# Mutating an antibody Fv against a GntR C-terminal domain

A lone tryptophan lay among the charged and polar side chains of a mostly helical site on the target, a GntR C-terminal domain-containing protein from Paenalcaligenes hominis. The binder was an antibody Fv with a heavy chain (HC) and a light chain (LC), each numbered sequentially as shown.

Target sequence: MPDAVILGSSPIDLMNARLVLEPAIAATAAMHASTQDIHSMQDLIERGRQAQTPQEWEHWDSALHQRIGDATHNQLLQYFYRVLSVARSQTEWGRLRQQTLNTKNQQLYSEQHAAILQAIQARAPQEAAECMRTHLHTVKRTLIDGIDL

Starting Fv: VH: DVQLQESGPSLVKPSQTLSLTCSVTGDSVTSKFWSWIRKFPGNRLEYMGYVSQSGSTTYNPSLKSRISITRDTSKNQYYLDLNSVTTEDTATYYCANLSFGYWGQGTLVTVSA VL: DIVLTQSPATLSVTPGNSVSLSCRASQSVGSLVHWYQQKSHESPRLLIKAASTLASGIPSRFSGSGSGTDFTLSINSVETEDFGMYFCQQEYETISTFGGGTKLEIK

Here is the predicted structure of the unmutated complex.
Amino acid sequence: MPDAVILGSSPIDLMNARLVLEPAIAATAAMHASTQDIHSMQDLIERGRQAQTPQEWEHWDSALHQRIGDATHNQLLQYFYRVLSVARSQTEWGRLRQQTLNTKNQQLYSEQHAAILQAIQARAPQEAAECMRTHLHTVKRTLIDGIDL
Amino acid sequence: DVQLQESGPSLVKPSQTLSLTCSVTGDSVTSKFWSWIRKFPGNRLEYMGYVSQSGSTTYNPSLKSRISITRDTSKNQYYLDLNSVTTEDTATYYCANLSFGYWGQGTLVTVSA
Amino acid sequence: DIVLTQSPATLSVTPGNSVSLSCRASQSVGSLVHWYQQKSHESPRLLIKAASTLASGIPSRFSGSGSGTDFTLSINSVETEDFGMYFCQQEYETISTFGGGTKLEIK
Repeated sequence: MPDAVILGSSPIDLMNARLVLEPAIAATAAMHASTQDIHSMQDLIERGRQAQTPQEWEHWDSALHQRIGDATHNQLLQYFYRVLSVARSQTEWGRLRQQTLNTKNQQLYSEQHAAILQAIQARAPQEAAECMRTHLHTVKRTLIDGIDL
Repeated sequence: DVQLQESGPSLVKPSQTLSLTCSVTGDSVTSKFWSWIRKFPGNRLEYMGYVSQSGSTTYNPSLKSRISITRDTSKNQYYLDLNSVTTEDTATYYCANLSFGYWGQGTLVTVSA
Repeated sequence: DIVLTQSPATLSVTPGNSVSLSCRASQSVGSLVHWYQQKSHESPRLLIKAASTLASGIPSRFSGSGSGTDFTLSINSVETEDFGMYFCQQEYETISTFGGGTKLEIK
């Protein structure tokens, strides 16, 4: 896959693609995550909660979503998330995160991450998908649509 | 205010286990990630590992199965055990929180016959 | 492991002059490099988070820049209390690594 196509994608295209794919990835992770996967996700959520800069937040947020993809134990789904991760590495995405991240929405995102993990731990695939979808809509509203929460 | 204090022996013989304690005040040992770091002669720093908020541990692969980090919530302490030490484990050992904003004073441990 | 290479190993400077310290990573670490100062007989002190964010209580003469593989700590108008060791650290991986350090000493 040419990286130029992926890196040329807009932040709104990225969010729309995430909304299609990541809820299903979360549902799959709920069915297949090991105990070690769940502990690792918990640690990543806490690293994000303690982030002191938007750059640290973005790193740990991306790591958490990748870890959820890894917990599907499906190499094709892991690959699809890596494509989204390359698109997330764009300067424009980082700039939007830096401009919009504050203590209030960082706390909200961390609560939403905890809800996703709770659904995964409970082996509740439909709930995991809905929690992820809710989280991604929140992200889209604040980063892309400019809606203050 | 968070404070960390290392304690333990200053001299350990080769092949023994090095055991250190970090006492935490101003925060709970279960509320954050807590780390061990060491500084060798010549000023090289090595991150050894951590215990997470949930109690799970992650270790530097270079220490393989020699390292163990544990905690005691009733004493608000966490511990380092490093097995089968050699003179190359001589270093100043620090406890620190994950973000490294808080460090203990450090304790020099010499491994010598 | 991600290797961080700090240069120079030692830097002699007259107080009042400005200096730059280099940290180079063996692979991209984004902006996840942190800088620490350690004076003799003291614990390390956090100076800079995430390449460029000044830590609380740190004088504004310290600044950081860089992304990817090349990072710089700058000290504008070095003061006598600034002498000591300076370390970079990557937090890109779950298990961090540190650079070998740069000793800043009085000329």

All structures and outcomes came from computational prediction, and none was measured in a laboratory. Each candidate was made from, and compared with, the best design so far, called the baseline.

## 1. LC L32K

LC L32, in CDR-L1, rested against target E56 and H59. The model said that lysine here greatly weakened the interface. No reliable pose emerged, but a charged side chain probably could not replace leucine's nonpolar packing, even beside a glutamate.

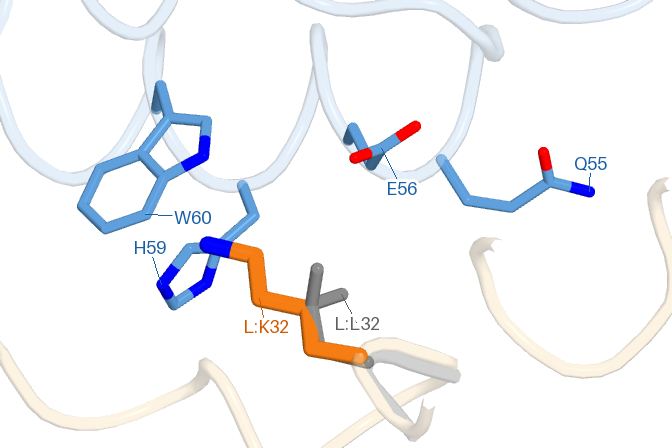
LC L32K is overlaid on the earlier pose, with the old side chain gray, the new one orange and target Q55, E56, H59 and W60 blue. These views use one predicted model apiece and draw its polar contacts as dashes; the discussion ignores those that don't recur across predictions.

## 2. LC A50I

LC A50, in CDR-L2, touched target loop residue T53. Isoleucine appeared to impair predicted binding severely. The complex could not be modelled with confidence; a branched side chain may have been too large for a space that suited a methyl group.

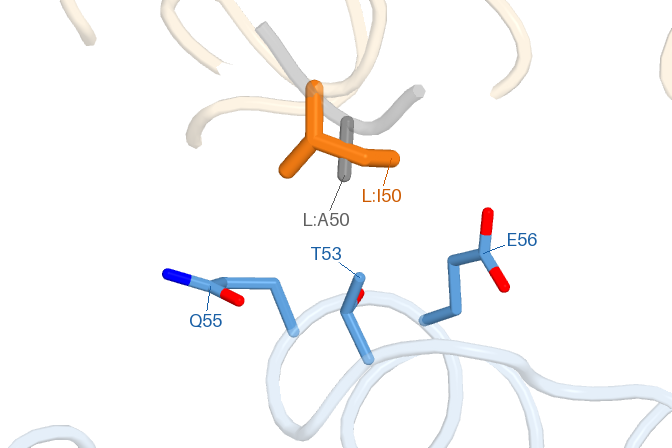
LC A50I is shown with target T53, Q55 and E56.

## 3. LC K49T

Framework residue LC K49 lay against target E56 and formed a salt bridge with it. The prediction suggested that threonine might make the Fv a far less potent binder. Its placement was uncertain, but a short, neutral side chain could not have kept the salt bridge.

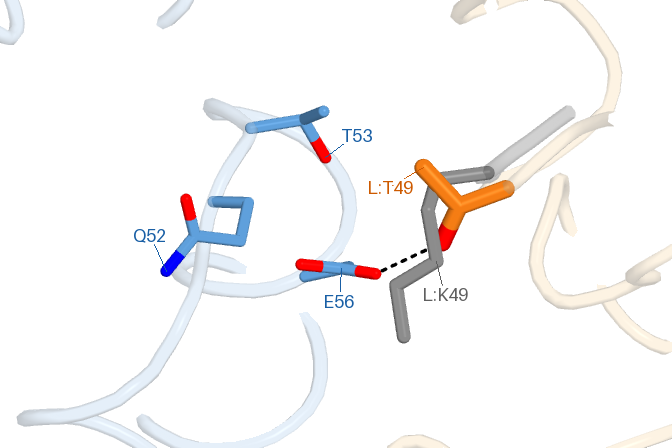
LC K49T is shown with target Q52, T53 and E56.

## 4. LC K49P

The same lysine, the partner of target E56, was next changed to proline. In the computational screen, this was predicted to weaken binding greatly. Again no dependable pose resulted. Proline may have strained the backbone, although loss of the positive charge would explain both mutations here.

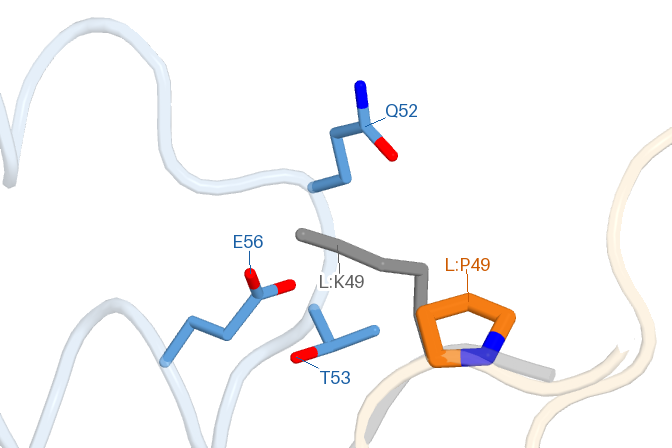
LC K49P is overlaid on the earlier pose beside target Q52, T53 and E56.

## 5. LC unchanged, HC S99D

HC S99, in CDR-H3, only grazed target Q52. According to the model, aspartate strengthened the interface, and this candidate became the baseline. HC D99 brushed target Q50 and Q52, while LC T94 gained contact with target W60. Such light local contacts did not clearly explain the gain.

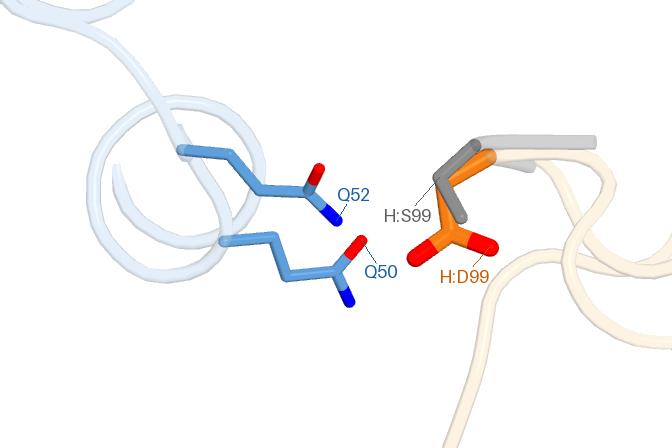
HC S99D is shown with target Q50 and Q52.

## 6. HC F100Y

Neighboring HC F100 had no lasting contact with the target. Tyrosine appeared to improve predicted binding, making HC S99D+F100Y the baseline. HC Y100 lay against target Q52 and hydrogen-bonded to it, so the added hydroxyl probably gave the ring a hold on this polar loop. Elsewhere, HC Y50 replaced HC S52 as a hydrogen-bond partner of target D43.

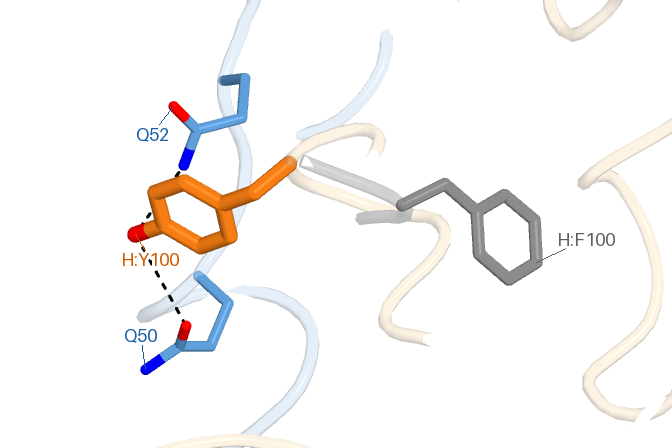
HC F100Y is shown near target Q50 and Q52, with the old binder overlaid on the new pose.

## 7. LC L32F

An aromatic ring replaced the LC leucine that touched target E56 and H59. The prediction indicated that the Fv might bind far less potently than the baseline. No trustworthy pose was obtained. Since phenylalanine is also hydrophobic, leucine's size and shape probably mattered as well as its nonpolar character.

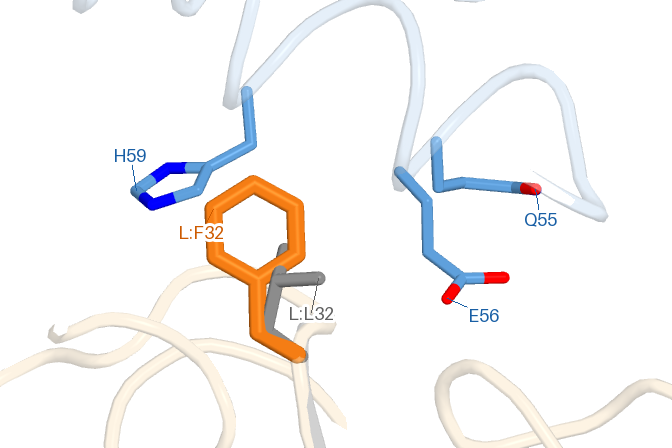
LC L32F is overlaid on the earlier pose beside target Q55, E56 and H59.

## 8. LC S31D

LC S31, in CDR-L1, sat against target Q55. The screen predicted much weaker binding with aspartate. The Fv shifted, leaving LC D31 just skimming target Q66. HC D99 gained a salt bridge to target R47 and HC T58 a hydrogen bond to target H39, but hydrogen bonds from HC S31 to target Q50 and from HC S56 to target D43 were lost. Added negative charge may have been unwelcome on a loop facing target E56.

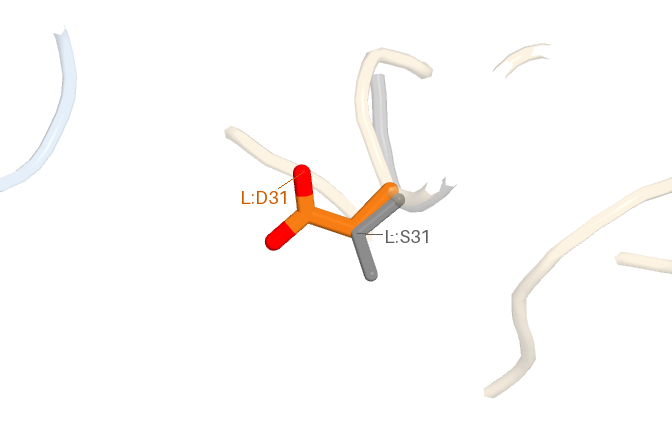
LC S31D is shown with the old binder overlaid on the new pose and no target residue near enough to draw.

## 9. LC G30N

LC G30, also in CDR-L1, made no consistent target contact. The model said that asparagine left the interface about as strong, and the mutation was not kept. LC N30 likewise stayed clear of the target, which probably explained the tolerance. A hydrogen bond to target D43 passed back from HC Y50 to HC S52.

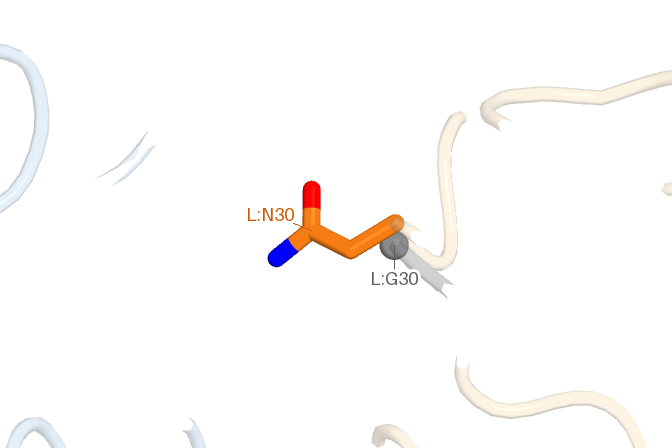
LC G30N is shown with no target residue near enough to draw.

## 10. LC L32S

LC L32, against target E56 and H59, was changed to a small, polar serine. This appeared to impair modelled binding severely. Serine made no stable contact, the Fv moved, and LC S31 lost its hold on target Q55. HC D99 again paired with target R47, evidently without compensating. Together with lysine and phenylalanine, serine suggested that seating the LC required a medium-sized aliphatic side chain here.

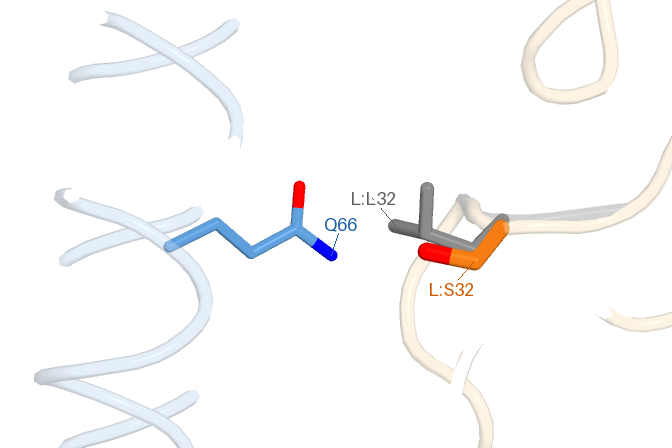
LC L32S is shown with target Q66, the old binder overlaid on the new pose.

## 11. LC T53L

LC T53, in CDR-L2, touched the target's own T53. By the prediction, leucine might render the Fv a far less potent binder. LC L53 met target Q55 instead, in a shifted pose that gained the salt bridge from HC D99 to target R47 but lost HC contacts with target D43, E46 and Q50. As at LC A50, extra bulk beside the target loop may have disturbed the fit.

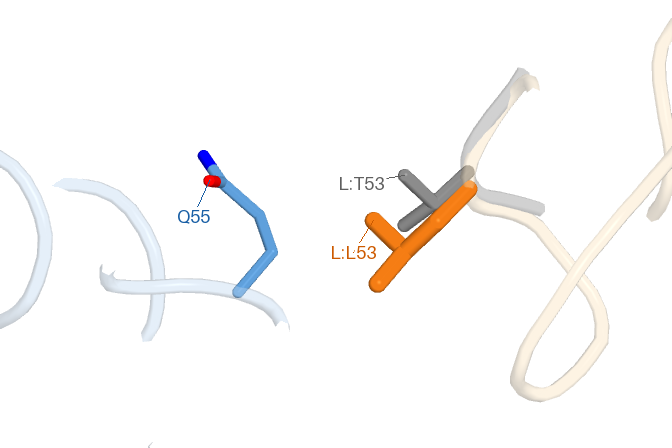
LC T53L is shown with target Q55, the old binder overlaid on the new pose.

## 12. HC F33Y

HC F33, in CDR-H1, lay across target D43, E46 and R47. In the screen, tyrosine was predicted to leave binding about unchanged, so the baseline stood. HC Y33 contacted target R47 and Q50, with a hydrogen bond to the former and a backbone hydrogen bond to the latter. HC Y50 and D99 also gained hydrogen bonds, while HC S31 and S56 lost theirs to target Q50 and D43. Gains and losses may have cancelled.

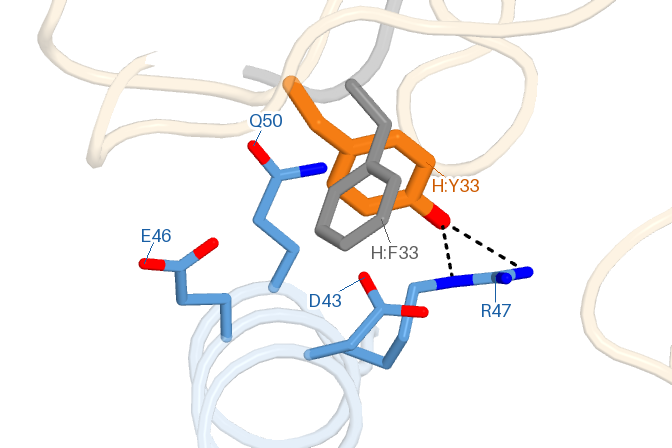
HC F33Y is shown with target D43, E46, R47 and Q50.

## 13. HC F33L

The same ring over target D43, E46 and R47 was replaced by leucine. The model said that this strengthened the interface, and the mutation joined the baseline. HC L33 touched only target R47. HC Y50 settled against target D43, HC T58 hydrogen-bonded to that aspartate, and HC D99 pressed against target Q50, although the HC S31 and S56 bonds were again lost. A side chain smaller than either ring may have let its neighbors fit the helix better.

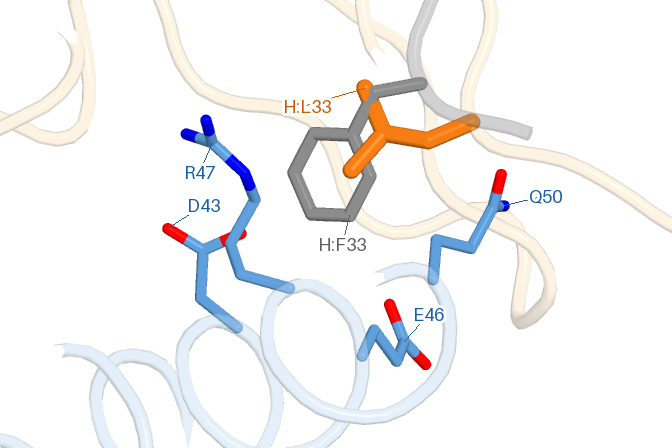
HC F33L is shown with target D43, E46, R47 and Q50.

## 14. HC S52R

HC S52, in CDR-H2, now touched target E46 and hydrogen-bonded to it. Arginine appeared to impair predicted binding severely and was not kept. No convincing pose remained. Although its charge complemented the nearby acids, arginine was probably too long for the space.

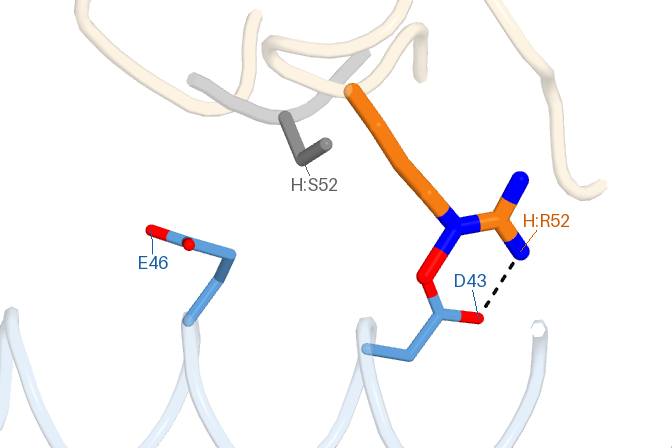
HC S52R is shown with target D43 and E46.

## The resulting design and the target's preferences

The best design was HC F33L+S99D+F100Y, which was predicted to bind far better than the starting Fv, with a confidently modelled interface.

Final Fv: VH: DVQLQESGPSLVKPSQTLSLTCSVTGDSVTSKLWSWIRKFPGNRLEYMGYVSQSGSTTYNPSLKSRISITRDTSKNQYYLDLNSVTTEDTATYYCANLDYGYWGQGTLVTVSA VL: DIVLTQSPATLSVTPGNSVSLSCRASQSVGSLVHWYQQKSHESPRLLIKAASTLASGIPSRFSGSGSGTDFTLSINSVETEDFGMYFCQQEYETISTFGGGTKLEIK

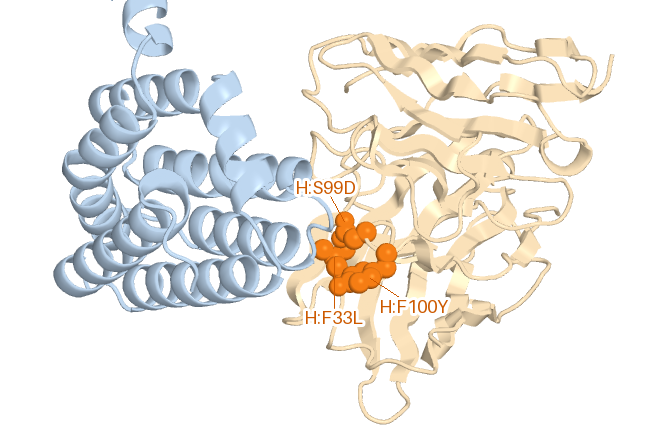
The whole final complex is shown with the target pale blue, the binder pale orange and the mutated side chains as orange spheres.

On the LC, the predictions favored keeping the original fit: leucine at 32 against target E56 and H59, a positive lysine at 49 paired with target E56, and small, uncharged residues at 31, 50 and 53 beside target T53 and Q55. LC E91, Y92 and T94 engaged target R47, H59 and the tryptophan, W60, but were never varied.

On the HC, they favored leucine over an aromatic ring at 33 against target R47, aspartate at 99 by target Q50, and a hydrogen-bonding tyrosine at 100 for target Q52. Neutral polar side chains, including HC Y50, S52, S54 and T58, bonded to target D43 and E46.

The predictions argued against added bulk at LC 50, LC 53 or HC 52, an acid at LC 31, and the loss of LC L32 or K49. An opposite charge near a target acid did not by itself improve predicted binding; the side chain apparently had to fit as well.